Scientist: What is the target?

Colleague: A bacterial flagellar basal body rod protein. The site is a mostly helical surface, formed by stretches near both ends of its chain.

Scientist: The target sequence is: MIKGIYSVARGMVQRSQNIDIIANNIANINTTAYKREIPFSEYINEAGEAQFKKLTSMQQGETVLTSNPLDVAISGRGFFMIKNSDGQYELTRDGRFRLSDDGYIVDGNGNKVQGKSGEIYMGELIRNKDSEIKISNNGEIRVGNQFIDTILVVDVEFPESLSRIGASNFLLGNQPFKELNEDDFKLAQGYLEESNTNPILEMEAMIALNKSYETSQKIINALDQSLDHANQIGKI

The starting design, a 78-residue minibinder, is: SHLPKREFDRALAALAQSDDPKVLSAVVLIKAMQNVRRQGSKNERLKRWLRRNARRVAAEVDSEIAKRLLRQAIDELQ

Here is the predicted structure of the unmutated complex.
Amino acid sequence: MIKGIYSVARGMVQRSQNIDIIANNIANINTTAYKREIPFSEYINEAGEAQFKKLTSMQQGETVLTSNPLDVAISGRGFFMIKNSDGQYELTRDGRFRLSDDGYIVDGNGNKVQGKSGEIYMGELIRNKDSEIKISNNGEIRVGNQFIDTILVVDVEFPESLSRIGASNFLLGNQPFKELNEDDFKLAQGYLEESNTNPILEMEAMIALNKSYETSQKIINALDQSLDHANQIGKI
Amino acid sequence: SHLPKREFDRALAALAQSDDPKVLSAVVLIKAMQNVRRQGSKNERLKRWLRRNARRVAAEVDSEIAKRLLRQAIDELQ
């Protein structure tokens, strides 16, 4: 009885949270590499506890050709690793990179993209007007024929549970990570990953808000009947 | 005619408790417009989509408070 009542209360709070999730998803349908937040689905596990978490869909979005040599998309699993100004690591699939005035490869916020050798320094090589930047499928960066570094691509055990810190960035925190190799992913220079949601998907989620509430009421009614029978026979 | 922020937020929270699907759609659209505005988005296609759907829901919803909040959110979405 008590757990069933807690599930109804959580279902009402969860609806309020799902409203915010859907609204945020809509605001980001055109955000590069945005990963959709999944509106909570309520269910009752075998122990009678509500099992629901705020999860992120890691399904890969469509890739779009941009022709910018520092735009990079990941095909397959993994994330780019970014070091922010506080020295913390962020994970992202947003490959909109640029060169900083200091000659480093940075993201749009000026945070440094990590290679296998640390921060990726391009230096004075970018001043050679005949040099083009080539980024291979395995992440090797070359300027002309000179090897610079290899873009680091990493994975974590539970990417859907990462804490979001921006539209398309996630905090690594204390989670262990695994460096991926050329068997696990391919990079595509000149491409960007789009959001993995769209207006139609979010409209469907809006319609489901009312159905989720009605489903919770049906579960509560069924639980009340079951608990009455269980109490009659002395079960837990 | 525009509500101050505190009164707007209080009314929006009350609307979020409705059982009416049209009112819930209004709340989602209002919050999406607030998010787009807060982000400083330049996505004019998304803004047009939001305004269009917000106007449609405002015409269909029976709640005068929901209509008023929708219209205010539309006006503030520039």

Colleague: Structures and binding changes alike are computed rather than measured, reflecting how a prediction model judges each mutant's interface.

Scientist: What does N35K+K42R do? The binder's Asn35, in helix 2, grazes target Ala23, Asn24 and Ala27, while its loop residue Lys42 has no lasting contact.

Colleague: By the model, the mutant is about as likely to bind, so the start remains the working design. Lys35 lies more fully against those three residues, to no evident benefit, and Arg42 stays free.

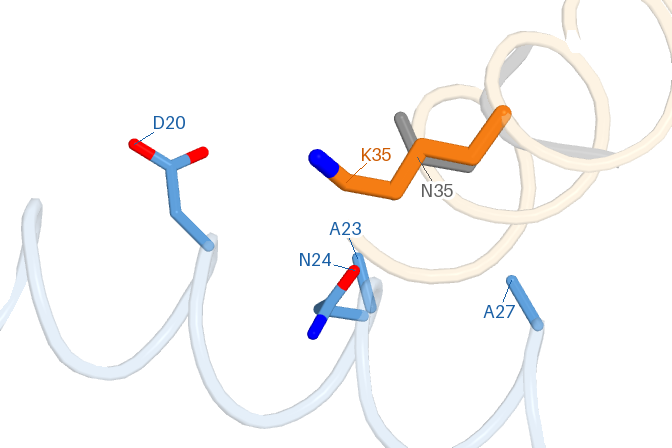
N35K beside target Asp20, Ala23, Asn24 and Ala27, with the old side chain gray, the new one orange and target residues blue. Each close-up shows one of several predicted models, with close polar atoms joined by dashes; the text counts only contacts that most of the models share.

Scientist: And K22P+R45E? Neither binder residue, in helices 2 and 3 respectively, holds onto the target.

Colleague: Binding becomes more likely in the prediction, and both substitutions enter the working design. Neither new residue makes a steady contact, though binder Asp19 now meets target Tyr213. Proline might stiffen the start of helix 2, but the two effects can't be separated.

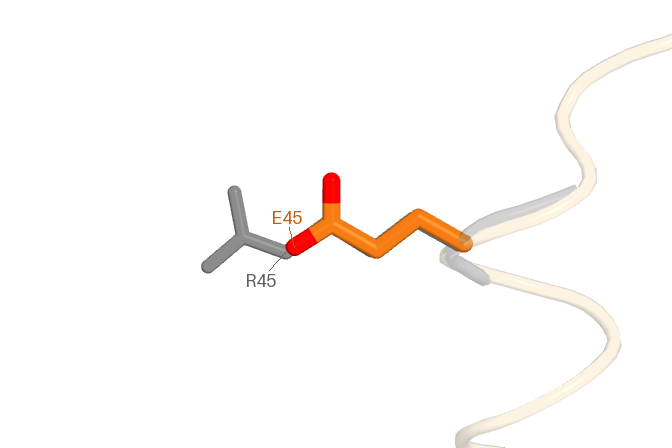
R45E, with no target residue near enough to draw.

Scientist: What about S18Y? The binder's Ser18 sits in a loop and makes a backbone hydrogen bond to target Arg15.

Colleague: That mutant is far less likely to bind, by the model, and has no reliable placement. Tyrosine has the same backbone atoms, so I suspect its large ring is hard to accommodate. Serine stays.

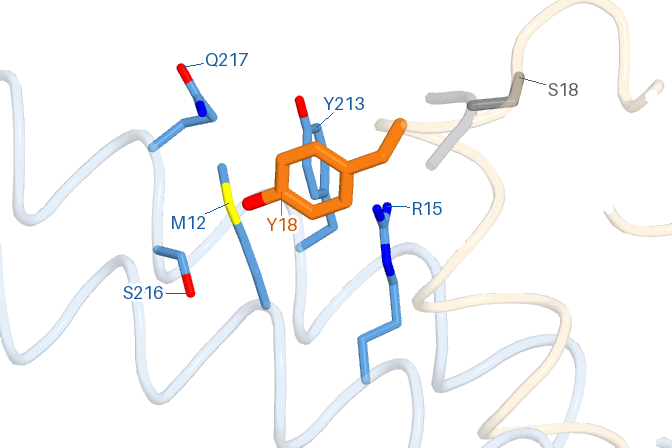
S18Y laid onto the earlier design's pose, near target Met12, Arg15 and Tyr213.

Scientist: Binder Val27, in helix 2, rests against target Ile19. How does V27Q fare?

Colleague: The predicted chance of binding drops sharply, so valine is kept. The model finds no convincing pose. A longer, polar amide is probably a poor partner for isoleucine's hydrocarbon side chain.

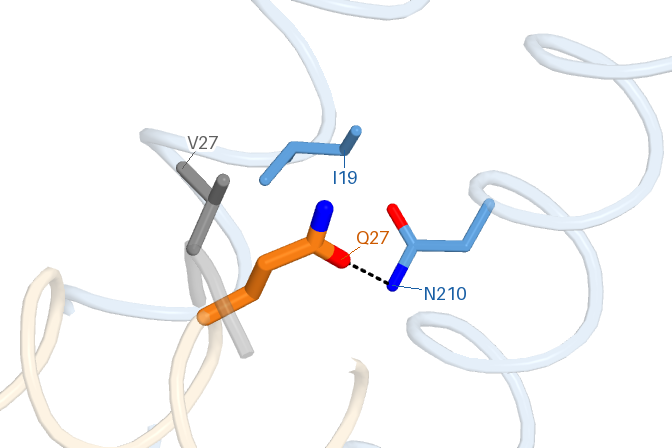
V27Q with target Ile19 and Asn210.

Scientist: Take A16I+V28L. Binder Ala16, in helix 1, has a backbone hydrogen bond to target Arg15, and Val28, in helix 2, nestles against target Ile19, Ile22 and Met206.

Colleague: The model makes this mutant much less likely to bind, and it is dropped. Ile16 touches target Ser16 instead, while Leu28 trades Ile19 for Ala23. Binder Pro21 also leaves target Asn210, though small contacts form elsewhere. Either larger side chain could be shifting the fit.

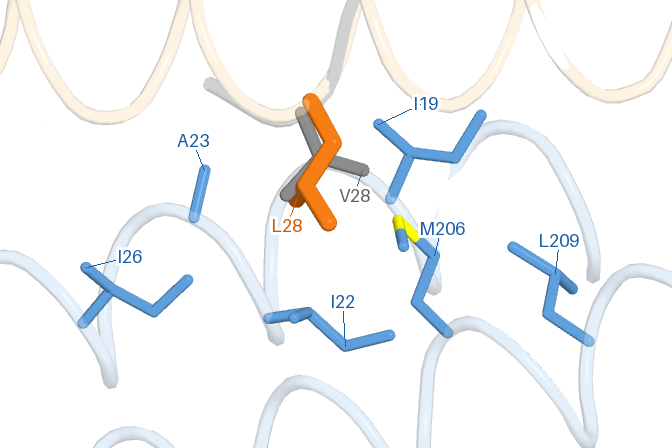
V28L among target Ile19, Ile22, Ala23 and Met206.

Scientist: Further along helix 2, binder Ala32 contacts target Ala23 and Ile26, and Val36 contacts target Ala27. What happens with A32G+V36A?

Colleague: Binding is far less likely by the model, with no dependable pose, so neither is kept. Both remove nonpolar surface, and glycine tends to destabilize helices. Either substitution could be responsible.

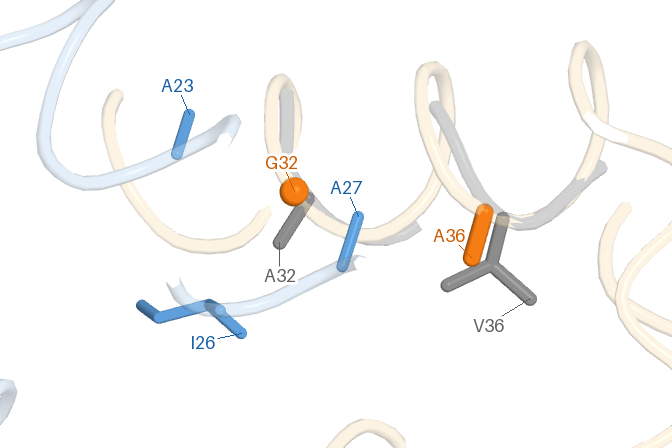
A32G+V36A opposite target Ala23, Ile26 and Ala27.

Scientist: How about A14D+D62E? Binder Ala14 is in helix 1 and Asp62 in a loop, neither in regular contact with the target.

Colleague: This mutant is more likely to bind, the model says, and becomes the working design. Neither new residue engages the target, so contacts don't explain the gain.

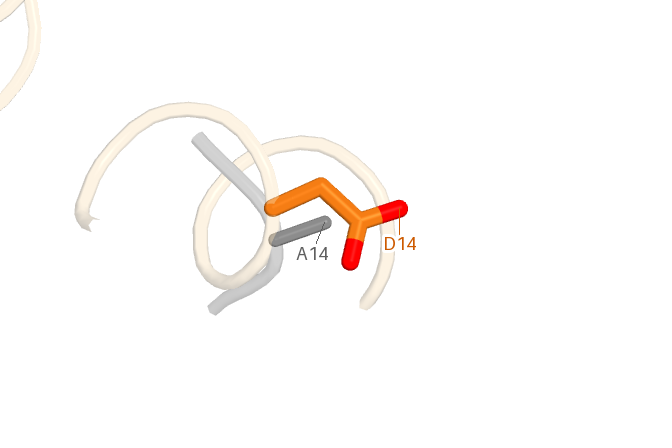
A14D, with no target residue within drawing range.

Scientist: The binder's Ser41, in the loop between helices 2 and 3, has no stable target contact. What does S41N do?

Colleague: It raises the predicted likelihood of binding and is carried forward. Asn41 hydrogen-bonds to the backbone of target Ala27, while binder Asn43 loses its hydrogen bond to target Asn30. Asparagine's extra reach plausibly allows a more useful bond.

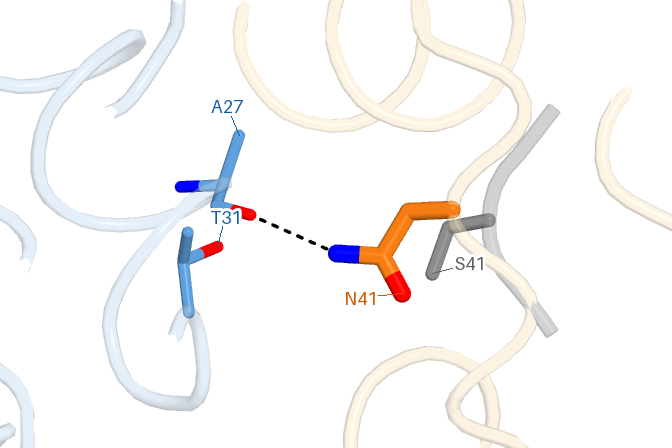
S41N near target Ala27 and Thr31, with the old binder laid onto the new pose.

Scientist: In the working design, Gln39 of helix 2 hydrogen-bonds to target Asn24, and Glu45 now leans on target Ile233. And with Q39L+E45Q?

Colleague: The modelled chance of binding hardly moves, so the working design stands. Leu39 only brushes target Ala27 and Asn28, and Gln45 loses its contact. Neither original interaction seems essential.

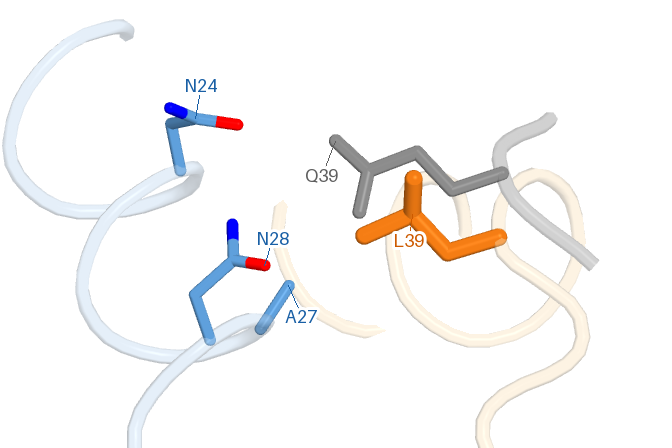
Q39L beside target Asn24, Ala27 and Asn28.

Scientist: Consider E45D+W49M. Besides Glu45's contact with target Ile233, this involves binder Trp49 in helix 3, which lies against target Pro199, Ser226 and Ala230 and hydrogen-bonds to Ser226's backbone.

Colleague: By the model, that mutant is far less likely to bind, and it is set aside. Asp45 makes no steady contact, Met49 merely skims target Ile26 and Ile29, and Asn41's hydrogen bond disappears. Methionine lacks tryptophan's broad ring and NH donor, a plausible cause, though Asp45 may contribute.

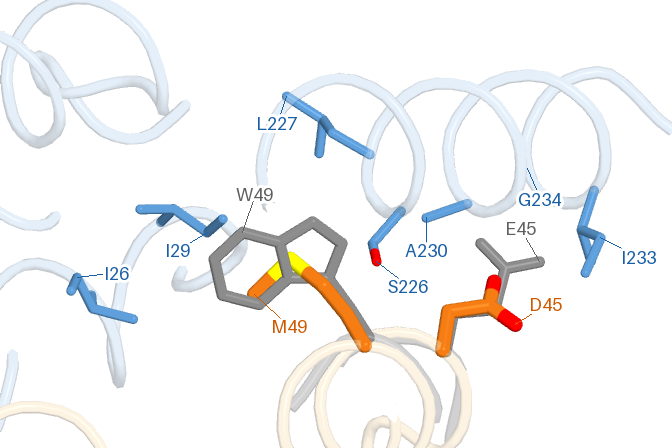
E45D+W49M with target Ile26, Ile29, Ser226, Ala230 and Ile233.

Scientist: What of V36W+R56Y? Binder Val36 sits on target Ala27, and Arg56, in helix 3, lies along target Ala222 and Gln225, hydrogen-bonding to the latter.

Colleague: Predicted binding becomes less likely, so both original residues stay. Trp36 scarcely reaches Ala27 and Tyr56 has no lasting contact, although binder Gln39 bonds to target Asn28. Rigid rings may suit these spots less well than compact valine and flexible arginine, but the pair hides which matters.

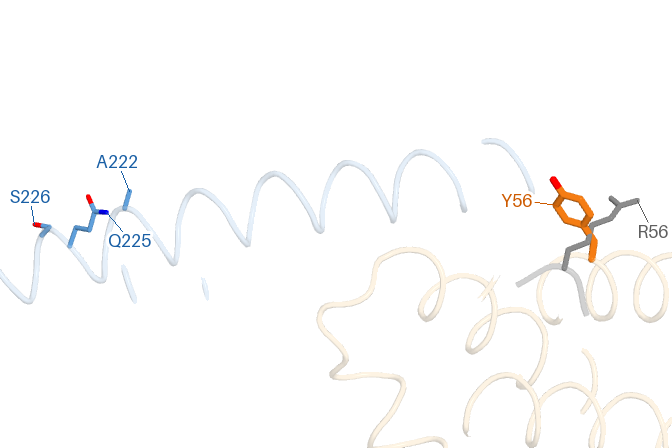
R56Y near target Ala222, Gln225 and Ser226.

Scientist: Binder Leu24, in helix 2, only grazes target Arg15, Ile19 and Asn210. How does L24F do?

Colleague: It leaves the binder less likely to bind, by the model, and isn't adopted. Yet Phe24 presses against all three, plus target Met206 and Leu209. More contact need not mean a better fit, and the ring may disturb how the helix sits.

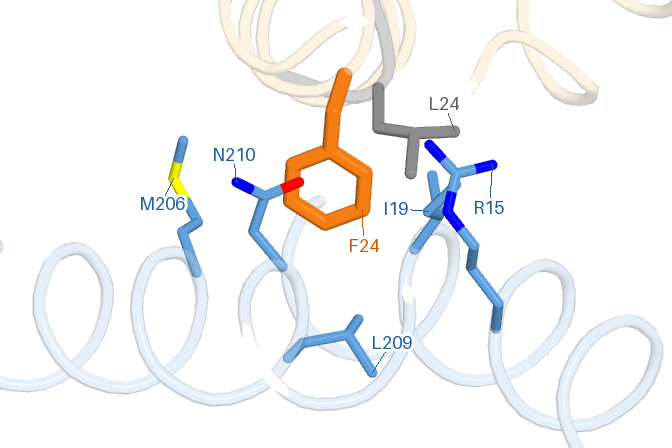
L24F among target Arg15, Ile19, Met206, Leu209 and Asn210.

Scientist: And R68Q? The binder's Arg68, in helix 4, has no steady partner on the target.

Colleague: The model finds binding about equally likely, and arginine stays. Gln68 has no partner either, so this charge probably matters little to the interface.

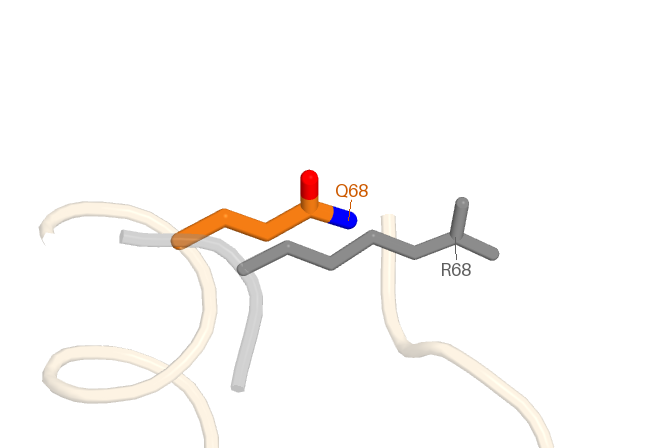
R68Q, with no target residue close enough to show.

Scientist: What about V28I+N43Q? Binder Val28 contacts target Ile19, Ile22 and Met206, and the loop's Asn43 rests on target Asn30.

Colleague: The mutant is less likely to bind in the model, so the working design is unchanged. Ile28 keeps valine's partners, but Gln43 leaves Asn30 and just brushes target Ala27 and Thr31. Binder Asn41 loses its hydrogen bond, while Asn35 gains one to target Asn24. The loop may be displaced, though crowding at position 28 is also possible.

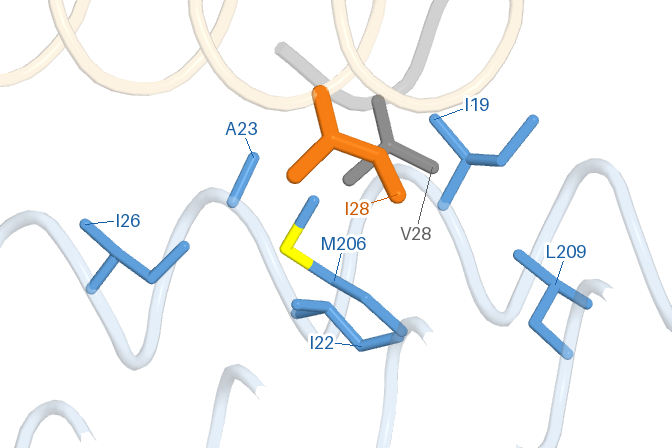
V28I facing target Ile19, Ile22 and Met206.

Scientist: Take L24R+S25N, in helix 2. Binder Leu24 lightly touches target Arg15, Ile19 and Asn210, and Ser25 skims target Met206, Asn210 and Ile219.

Colleague: The modelled likelihood of binding falls steeply, and neither is retained. Both new residues hydrogen-bond to Asn210, with Arg24 also against target Tyr213 and Asn25 against Met206. Those bonds may not repay the cost of fitting larger polar groups into a partly nonpolar patch.

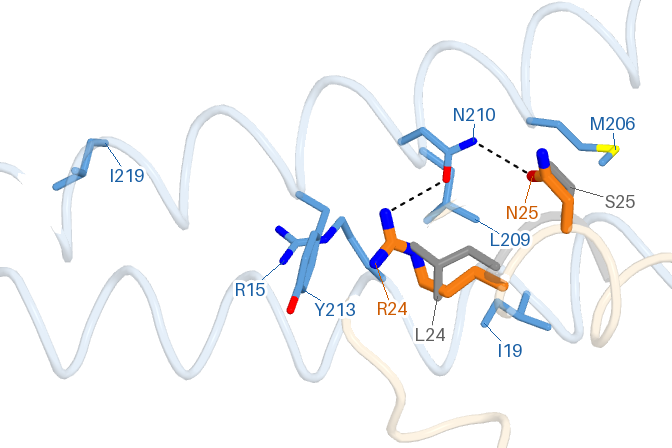
L24R+S25N amid target Arg15, Ile19, Met206, Asn210 and Tyr213.

Scientist: And L24M alone, replacing that same lightly touching leucine?

Colleague: Less likely to bind, by the model, so leucine remains. Met24 settles against target Leu209 and Asn210, away from Arg15 and Ile19. Since phenylalanine also falls short, leucine's shape seems to matter beyond its being nonpolar.

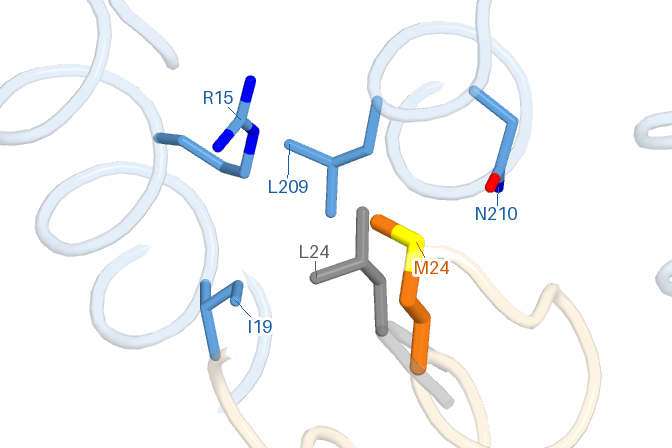
L24M with target Arg15, Ile19, Leu209 and Asn210.

Scientist: How does K31R+L50K fare? Binder Lys31, in helix 2, lies on target Ile19 and forms a salt bridge with target Asp20. Leu50, in helix 3, just reaches target Ile26.

Colleague: The prediction makes binding much less likely, with no trustworthy pose, and the mutant is discarded. Arginine keeps the charge but changes its geometry, while Lys50 puts a charge in a nonpolar spot, possibly upsetting the binder's fold. Either could explain it.

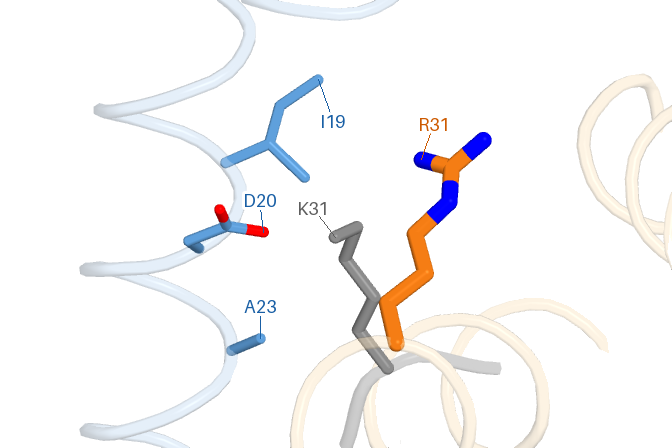
K31R beside target Ile19, Asp20 and Ala23.

Scientist: What about E45S+W49F? Binder Glu45 touches target Ile233, and Trp49 covers target Pro199, Ser226 and Ala230, with its hydrogen bond to Ser226's backbone.

Colleague: This mutant is less likely to bind, according to the model, and isn't kept. Ser45 has no steady contact, and Phe49 meets target Pro199 and Met203 without the hydrogen bond. The drop is smaller than with E45D+W49M, suggesting that a ring partly replaces tryptophan, though position 45 differs too.

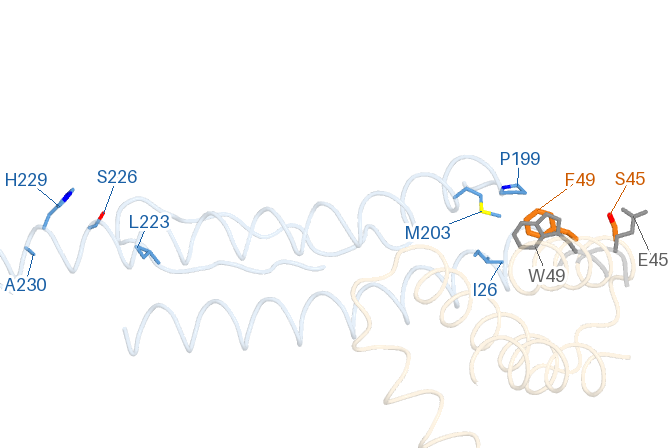
E45S+W49F near target Pro199, Met203, Ser226 and Ala230.

Scientist: Which design comes out best overall?

Colleague: The one carrying A14D+K22P+S41N+R45E+D62E. By the model, it is far more likely to bind than the start, and its interface is confidently predicted.

Its sequence is: SHLPKREFDRALADLAQSDDPPVLSAVVLIKAMQNVRRQGNKNEELKRWLRRNARRVAAEVESEIAKRLLRQAIDELQ

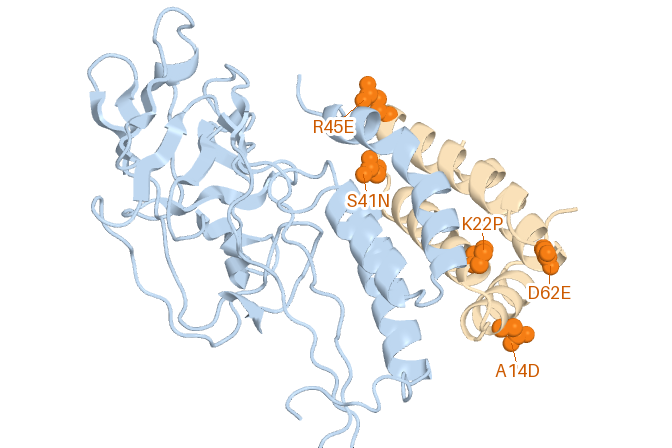
The whole final complex, with the target pale blue, the binder pale orange and side chains that differ from the start as orange spheres.

Scientist: So what does this target want from a binder?

Colleague: The predictions favor modest nonpolar side chains along helix 2. Binder Leu24, Val27, Val28, Ala32 and Val36 line a target strip including Ile19, Ile22, Ile26, Ala27 and Met206. On helix 3, they favor a broad ring with a hydrogen-bond donor, Trp49, against target Pro199, Ser226 and Ala230.

Polar contacts complete the modelled interface: binder Ser18 with target Arg15, Lys31 with Asp20, Asn41 with Ala27's backbone, Asn53 with Ser226 and Arg56 with Gln225. Of the retained substitutions, only S41N shows its benefit alone.

The predictions argue against a bulky ring at binder position 18, a polar amide at 27 and replacing Leu24 just to add contact. Less certainly, because those substitutions come in pairs, they discourage enlarging Val28, trimming Ala32 and Val36, or giving up Trp49.